User: A tryptophan in a loop, just ahead of a helix, stands out at this site on a Bacillota transposase. I have an 82-residue minibinder for it.

The target, possibly a single domain, is MIQIDDAGSGSFVGGTCIGFYRPETNEYYFDIIPVELYAIDNFKKKLYLDNVVEIAKKAFKALKVNQHETIEICRGYMFEKLKPWLTDNGFCWYVTQITGRIQEVVEKNFELYTIKLGLPEEYIKYTRYPFHFHKLLRWVLSDYSNRIPLCKVGWKSWQKLKDITPSISYAKMEHVNYYCLKCGKRIRKGSNVAVLKFYSNQLNYIYLHKGCEVQHLKAGDAAMPAQPLR

The starting binder is DERDERERAFLIEILRQAVAFAEREGSESADTLRELLADVESNDIRVSSAFSQLFFIMMDSEDATSRFIDRLLIAYAESEQQ

Backbone model:
């Protein structure tokens, strides 16, 4: 029997993890849908859903899945193109709630993947909702030109937010346990910081070390997004 | 566990408010939100998957319902940090 699950489909940052697990043998396979398939044209064509089928073909080969194995699929929209492919290839499948080891595999590997993209582990580790959009948006806007290529920019809501230009002020850091979202290093209480402020359906503050805000200070670009030339 | 039950109860509350808002506004998302609410209430979908699906509905929309859902999720995220 093969269980199929996903993680990160609701994360603005990164692609999406697709996982396959055989409980009888404790074998698993996973892969990441590349974020490039969430670019505007690719996302509109739903190429990320086609990629789920390509990942499944590789997984079934690696796990030596036979047509007598029942396939359990996690409920959700990520598997819309997989289901007809399974039927066309003679597999028996059904949708069910999936929990346990496969959920842990896909969620942990998506977390590790985003850490490799540059999300600070401390930034995502301390909440049950670490991939909340406004949290991720603050991270992206801290180093826009390097981080926007890592995002699901095909999402419609992003089109309303892409022109956000944070205002900059300077202050002494009054809070403890903060990390600079650009360099990833701790900000000490009492140190000089740049404070970025913007609105995104809530008021947001970003704290950067003085010197880490350089991308936001370019002459004539204060009213522009951090992206230098698009 | 106890945390999962709180999250499920909160998700049902968010979805009920989102459906009511979407229906009042005539939103295209109303049917999809109603289906997700039913799946959560019948325990046919895992809580983490349901949050991801709700977030996708919000992000792939451009209407007042999208902003309303976002405000509910902001409030949830703020309460979680306490």
């Amino acid at each position: 029997m093969i269980q199929i699950d996903d993680a990160g489909s609701g994360s603005f940052v990164g692609g999406t993890c697709i996982g396959f697990y055989r409980p009888e043998t404790n074998e698993y396979y996973f892969d990441i849908i590349p974020v490039e398939l969430y670019a505007i044209d690719n996302f509109k064509k739903k190429l990320y859903l086609d990629n789920v089928v390509e990942i499944a073909k590789k997984a079934f080969k690696a796990l030596k899945v036979n047509q007598h194995e029942t396939i359990e699929i996690c409920r959700g929209y990520m598997f819309e193109k997989l289901k007809p492919w399974l039927t066309d290839n003679g597999f028996c499948w059904y949708v069910t709630q999936i929990t346990g080891r496969i959920q842990e595999v896909v969620e942990k590997n998506f977390e590790l993947y985003t850490i490799k993209l540059g999300l600070p582990e401390e930034y995502i580790k301390y909440t049950r909702y670490p991939f909340h959009f406004h949290k991720l948006l603050r991270w992206v806007l801290s180093d826009y030109s390097n981080r926007i290529p890592l995002c699901k920019v095909g999402w419609k809501s992003w089109q309303k937010l892409k022109d956000i230009t944070p205002s900059i002020s300077y202050a002494k850091m009054e809070h403890v346990n903060y990390y600079c979202l650009k360099c990833g290093k701790r900000i000490r209480k009492g140190s000089n910081v740049a404070v970025l402020k913007f609105y995104s359906n809530q008021l947001n503050y970003i704290y950067l070390h003085k010197g880490c805000e350089v991308q936001h200070l370019k002459a004539g670009d204060a009213a522009m997004p951090a992206q230098p030339l698009r | 566990d106890e945390r999962d039950e709180r999250e499920r109860a909160f998700l049902i509350e968010i979805l009920r408010q989102a459906v009511a808002f979407a229906e009042r506004e005539g939103s295209e998302s109303a049917d999809t939100l109603r289906e997700l609410l039913a799946d959560v209430e019948s325990n046919d979908i895992r809580v983490s998957s349901a949050f991801s699906q709700l977030f996708f509905i919000m992000m792939d929309s451009e209407d007042a319902t999208s902003r309303f859902i976002d405000r509910l999720l902001i409030a949830y995220a703020e309460s979680e940090q306490q």

How are mutations judged?

Model: All structures and outcomes here are computed, not measured. Each candidate is compared with the baseline, the best design so far.

User: What does E7M+I74V do?

Model: Binder Glu7 forms a salt bridge with target Arg128, and binder Ile74 rests against target His134 and Gln202. The candidate underperforms in silico by a wide margin. Met7 finds no steady partner and Val74 keeps only Gln202, so the lost charge pair and the shorter side chain may both matter.

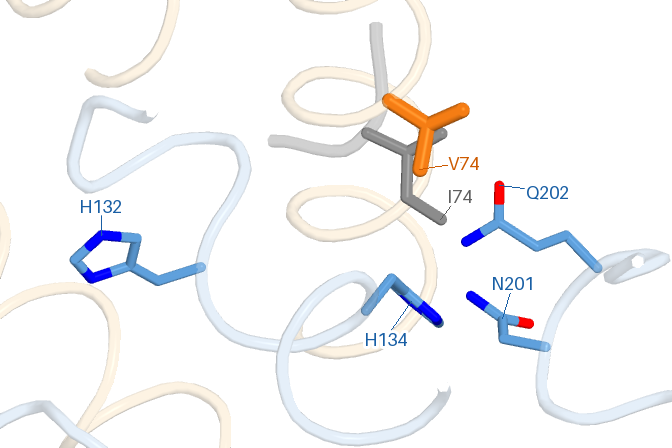
I74V near target His134 and Gln202, with the old side chain gray, the new one orange and target residues blue. The close-ups each come from a single predicted structure, whose polar contacts are dashed; the text follows the consensus of the predictions, so the two can differ.

User: And E7D+F55Q?

Model: Glu7 again starts paired with target Arg128, while binder Phe55, in helix 3, lies against target Gly10. This pair outperforms in silico and becomes the baseline. Asp7 keeps the salt bridge. Gln55 hydrogen-bonds to the backbone of target Gly10, Phe131 and Phe133, and packs against Tyr129 and Phe133. An amide can satisfy backbone groups that a phenyl ring cannot, which may explain the gain, though neither mutation is tested alone.

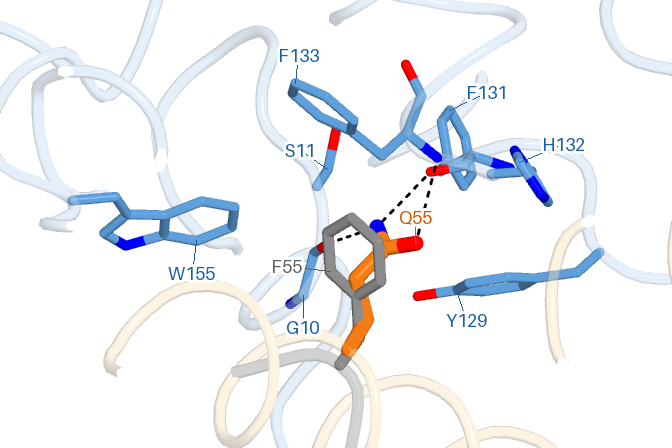
F55Q among target Gly10, Tyr129, Phe131 and Phe133.

User: How about M59V+D70Y+Y76D?

Model: Binder Met59 nestles against target Phe133, Trp155 and Ser157. The binder's Asp70 hydrogen-bonds to target His134 and Asn201, and its Tyr76 leans on target Arg128. In silico, the trio underperforms badly. No reliable binding mode emerges, so there are no new contacts to read. Valine may be too short for methionine's aromatic niche, but any of the three could be responsible.

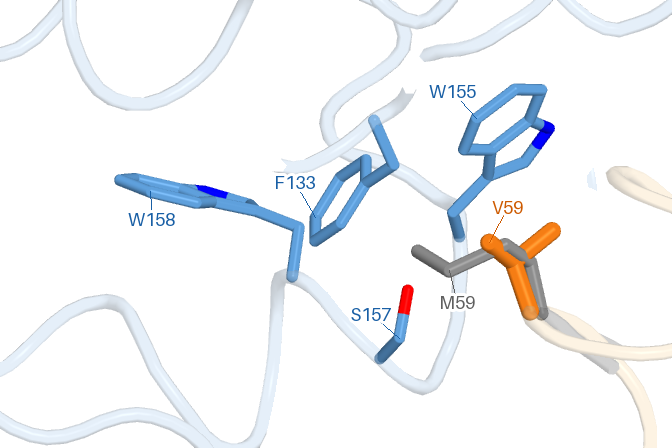
M59V beside target Phe133, Trp155 and Ser157.

User: What happens with F51V+E62K?

Model: Binder Phe51 contacts target Tyr129, and binder Glu62 lies against target Lys156 and Lys160. The result underperforms heavily in silico, and its placement is uncertain. Plausibly valine gives up aromatic packing while the new lysine is repelled by the target's lysines.

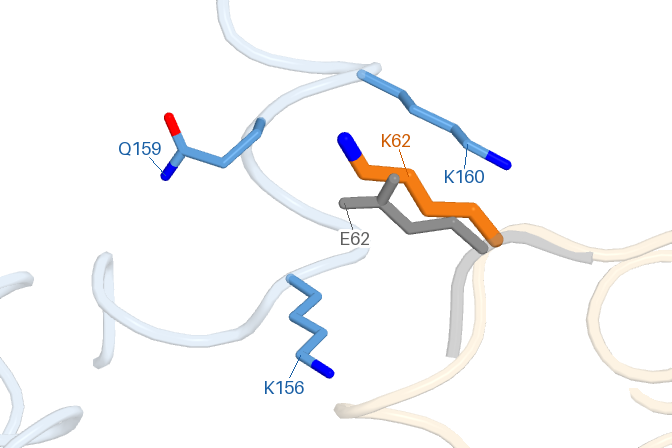
E62K near target Lys156 and Lys160, with the variant laid onto the earlier design's pose.

User: What about D44E+Q53H?

Model: Binder Asp44, in a loop, meets target Arg75 through packing and a backbone hydrogen bond. Binder Gln53 only grazes target Arg75 and Gly76. The candidate roughly matches the baseline in silico and is not kept. Glu44 adds a salt bridge to Arg75 and His53 reaches target Tyr77, but these extra contacts bring no evident gain.

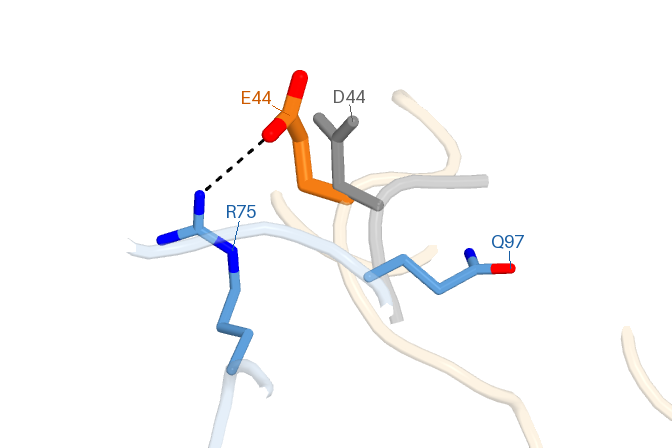
D44E next to target Arg75 and Gln97.

User: How does Q55F+D70S fare?

Model: Binder Gln55 bonds to the target backbone at Gly10, Phe131 and Phe133, and binder Asp70 links target His134 and Asn201. This combination falls far behind, underperforming in silico. Phe55 packs against target Gly10, Phe133 and Trp155 without the hydrogen bonds, and Ser70 holds only Asn201. The added hydrophobic contact apparently cannot make up for the polar losses.

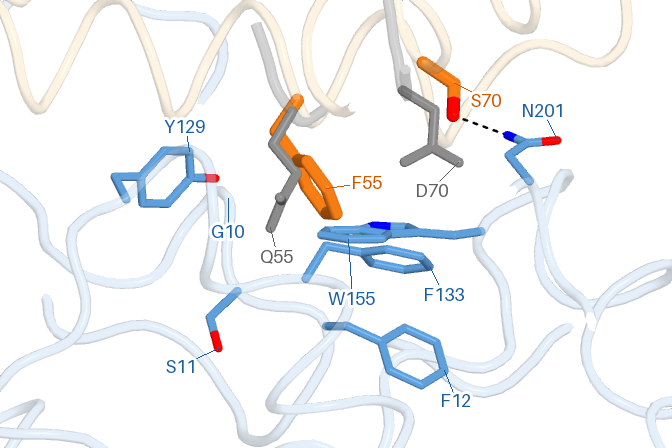
Q55F+D70S with target Gly10, Phe133, Trp155 and Asn201.

User: And R46Y+Q53L?

Model: Binder Arg46 reaches from its loop to form salt bridges with target Asp5 and Glu107 and hydrogen bonds to the backbone of Asp6 and Ile98. Binder Gln53 makes only glancing contact. The pair underperforms severely in silico, with no dependable pose. Tyrosine has no positive charge for that acidic patch, making it the likelier cause, although Leu53 cannot be cleared.

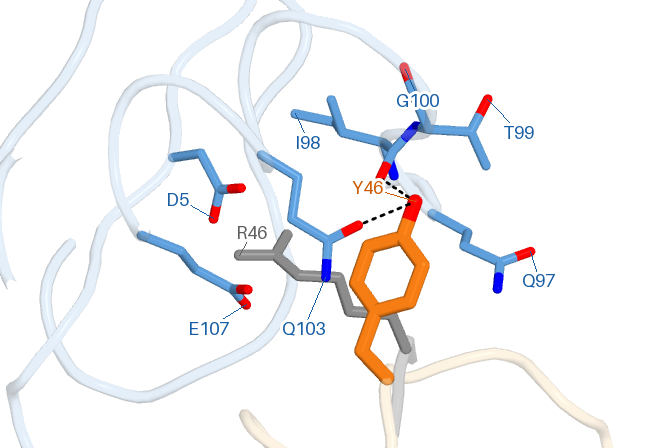
R46Y near target Asp5, Ile98 and Glu107.

User: What comes of D7M+M58F+R67Q?

Model: Binder Asp7 pairs with target Arg128, while the binder's Met58 and Arg67 make backbone hydrogen bonds to target Ser157 and Asn201, respectively. In silico, this candidate underperforms by a long way. Both backbone bonds survive and Phe58 adds packing against target Phe133 and Ser157, but Met7 merely brushes Arg128. Both candidates with Met7 so far lose that salt bridge and fare poorly, hinting that the acid matters.

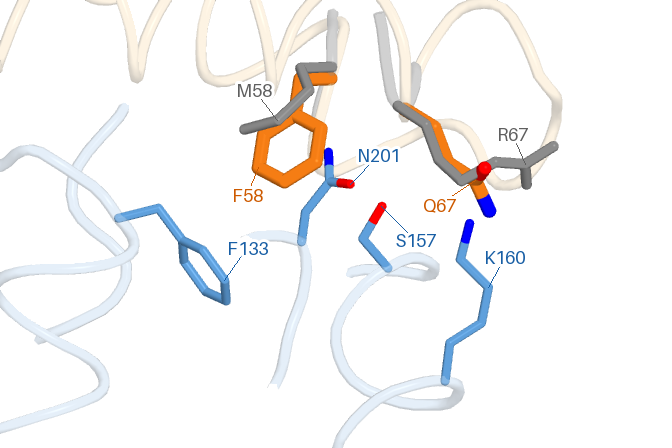
M58F+R67Q beside target Phe133, Ser157 and Asn201.

User: What about R46L+M59L?

Model: Binder Arg46 bridges target Asp5 and Glu107, and binder Met59 sits against target Phe133 and Trp155. The double leucine underperforms drastically in silico and cannot be placed with confidence. Leu46 cannot pair with the acids, and branched Leu59 may fit worse than flexible methionine. Their effects cannot be separated.

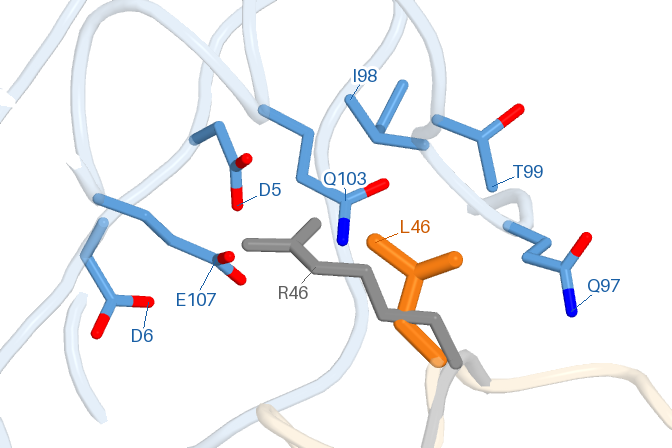
R46L near target Asp5 and Glu107, with the variant laid onto the earlier design's pose.

User: And D70L+Y76E+S79W?

Model: All three lie in the binder's helix 4. Asp70 hydrogen-bonds to target His134 and Asn201, Tyr76 rests on target Arg128, and Ser79 skims that arginine. Together they underperform in silico. Leu70 packs against the same partners without hydrogen bonding, and neither Glu76 nor Trp79 finds a steady contact. Losing the polar links and the tyrosine's packing probably outweighs what leucine offers.

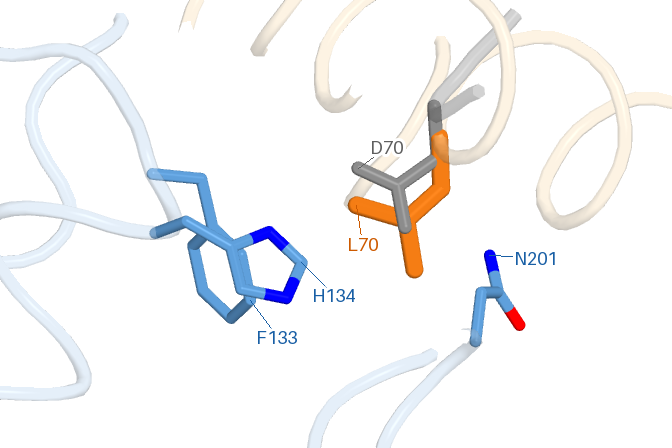
D70L against target His134 and Asn201.

User: What does S52W+L73N do?

Model: Binder Ser52 lightly touches target Ser9, Gly10 and Tyr129, and binder Leu73 just reaches target His132. This one underperforms sharply in silico. The binder adopts a different pose, with Trp52 against target Gly10, Ser11, Phe12, His132, Phe133 and Leu136, and Asn73 lacking a steady partner. The indole may be too bulky for the original arrangement, or losing leucine may loosen the binder's own packing.

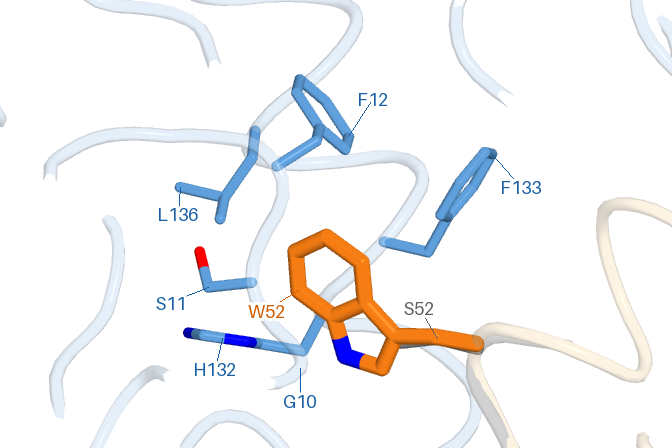
S52W among target Gly10, Phe12, His132 and Phe133, with the old binder laid onto the new pose.

User: How about D44Y+Q55W+I74Q?

Model: Binder Asp44 contacts target Arg75, binder Gln55 bonds to the target backbone around Gly10 and Phe131, and binder Ile74 packs against target His134 and Gln202. The set greatly underperforms in silico, leaving no trustworthy structure. Tryptophan could crowd the space glutamine fills, but the other two mutations also change the chemistry at existing contacts.

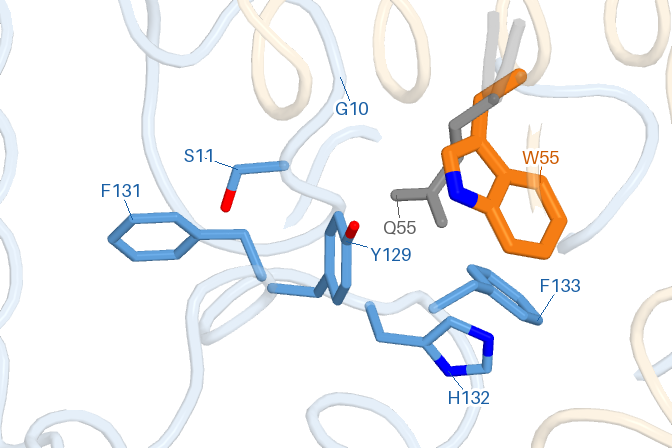
Q55W near target Gly10, Phe131 and Phe133.

User: What happens with D7E+D60N?

Model: Binder Asp7 has its salt bridge to target Arg128, and binder Asp60 scarcely meets target Phe43 and Lys156. The candidate outperforms in silico, so it is the new baseline. Glu7 keeps the bridge and adds packing. Asn60 settles against target Phe43 and Trp155 and hydrogen-bonds to the Lys156 backbone. Nearby, binder Asp63 takes over from Glu62 at target Lys160. A neutral amide probably suits the aromatic neighbors better than a carboxylate, though its share of the gain is not isolated.

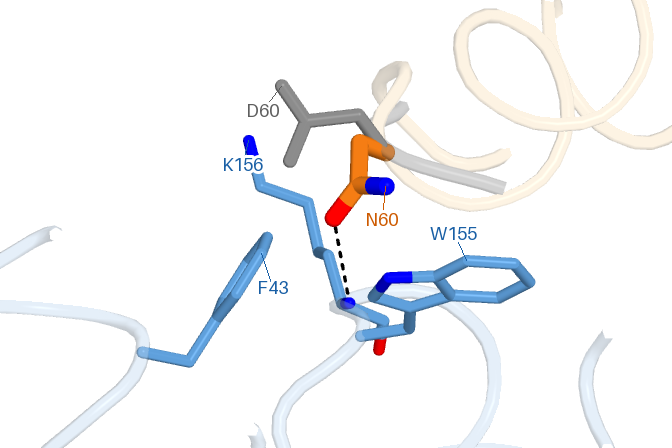
D60N beside target Phe43, Trp155 and Lys156.

User: And N43L+Q53Y?

Model: Binder Asn43 hydrogen-bonds to target Gln97, and binder Gln53 now bonds to the backbone of target Arg75. In silico it is about level with the baseline, which stays. Leu43 hardly reaches Gln97, Tyr53 packs against target Tyr77, and the binder's Asp39 and Asp44 lose salt bridges to Arg75. The new packing may offset the losses, or these polar contacts may count for little.

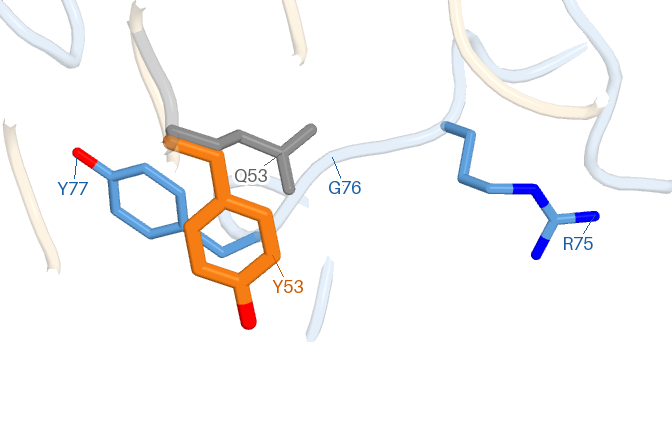
Q53Y near target Arg75, Gly76 and Tyr77.

User: What about D39N+A77V+E80V?

Model: Binder Asp39 forms a salt bridge with target Arg75. In the binder's helix 4, Ala77 touches target His132 and Glu80 is only just in reach of target Arg128. This trio outperforms in silico and is carried forward. Asn39 keeps its packing without the bridge, Val77 stays on His132, and Val80 meets target Tyr129. The binder's Tyr76 and Gln81 gain hydrogen bonds to target Tyr129 and Thr127, respectively. Better nonpolar packing along this loop is a plausible reason, with credit unresolved among the three.

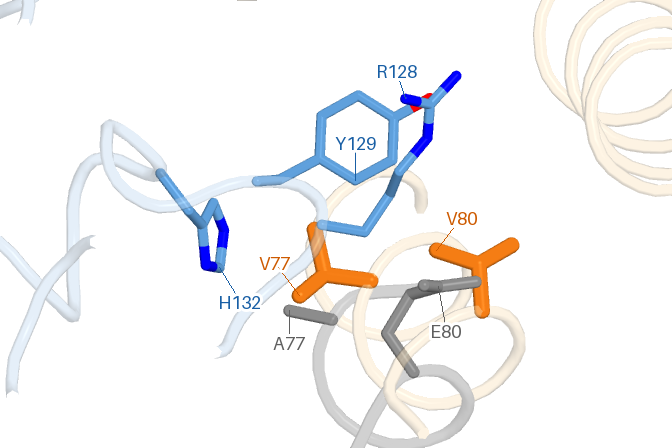
E80V+A77V near target Arg128, Tyr129 and His132.

User: How does F51N+R67K+I74P fare?

Model: Binder Phe51 packs against target Tyr129 and His132, binder Arg67 hydrogen-bonds to target Asn201, and binder Ile74 rests on target His134 and Gln202. The candidate underperforms in silico. Asn51 keeps only Tyr129, Lys67 retains the backbone bond to Asn201, and Pro74 barely reaches Gln202. Reduced packing is a likely cause, and proline may also distort helix 4.

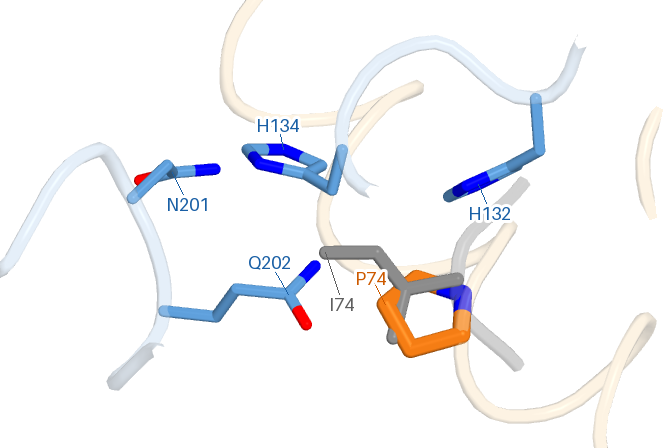
I74P near target His134 and Gln202.

User: Which design comes out best overall?

Model: The one carrying D39N+F55Q+D60N+A77V+E80V, with position 7 back at glutamate. It far outperforms the start in silico, and its interface is predicted with confidence.

Its sequence is DERDERERAFLIEILRQAVAFAEREGSESADTLRELLANVESNDIRVSSAFSQLQFIMMNSEDATSRFIDRLLIAYVESVQQ

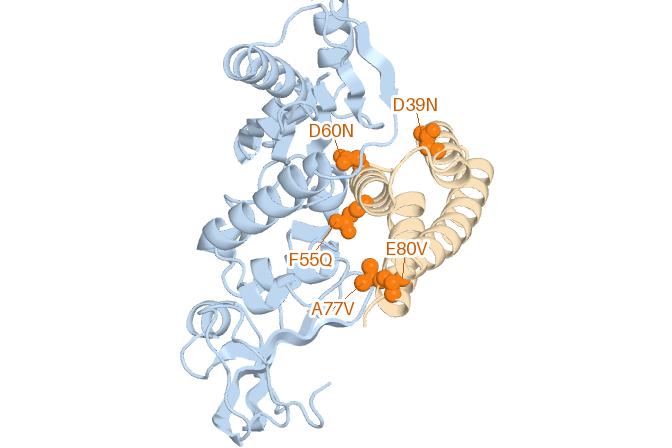
The final complex, with the target pale blue, the binder pale orange and side chains that differ from the start as orange spheres.

User: So what does this target want from a binder?

Model: Since the mutations come in groups, each preference is an inference. The predictions favor charge pairing at two places: binder Arg46 between target Asp5 and Glu107, and an acid at binder position 7 facing target Arg128. They favor amides where target backbone is within reach, with binder Gln55 at Gly10, Phe131 and Phe133, and binder Asn60 at Lys156. Binder Asp70 supplies hydrogen bonds to target His134 and Asn201.

Around these, the predicted fit relies on nonpolar packing: binder Met59 against target Phe133 and Trp155, binder Ile74 against target His134 and Gln202, and the binder's Phe51, Tyr76, Val77 and Val80 along target Tyr129 and His132. Binder positions 43 and 53 look more tolerant.

The predictions disfavor removing the charges at binder positions 7 and 46, swapping Asp70 for an uncharged residue, putting large rings at 52 or 55, or placing a lysine at 62 beside the target's lysines. They also argue against branched replacements for Met59, smaller side chains at 51 or 74, and proline within helix 4.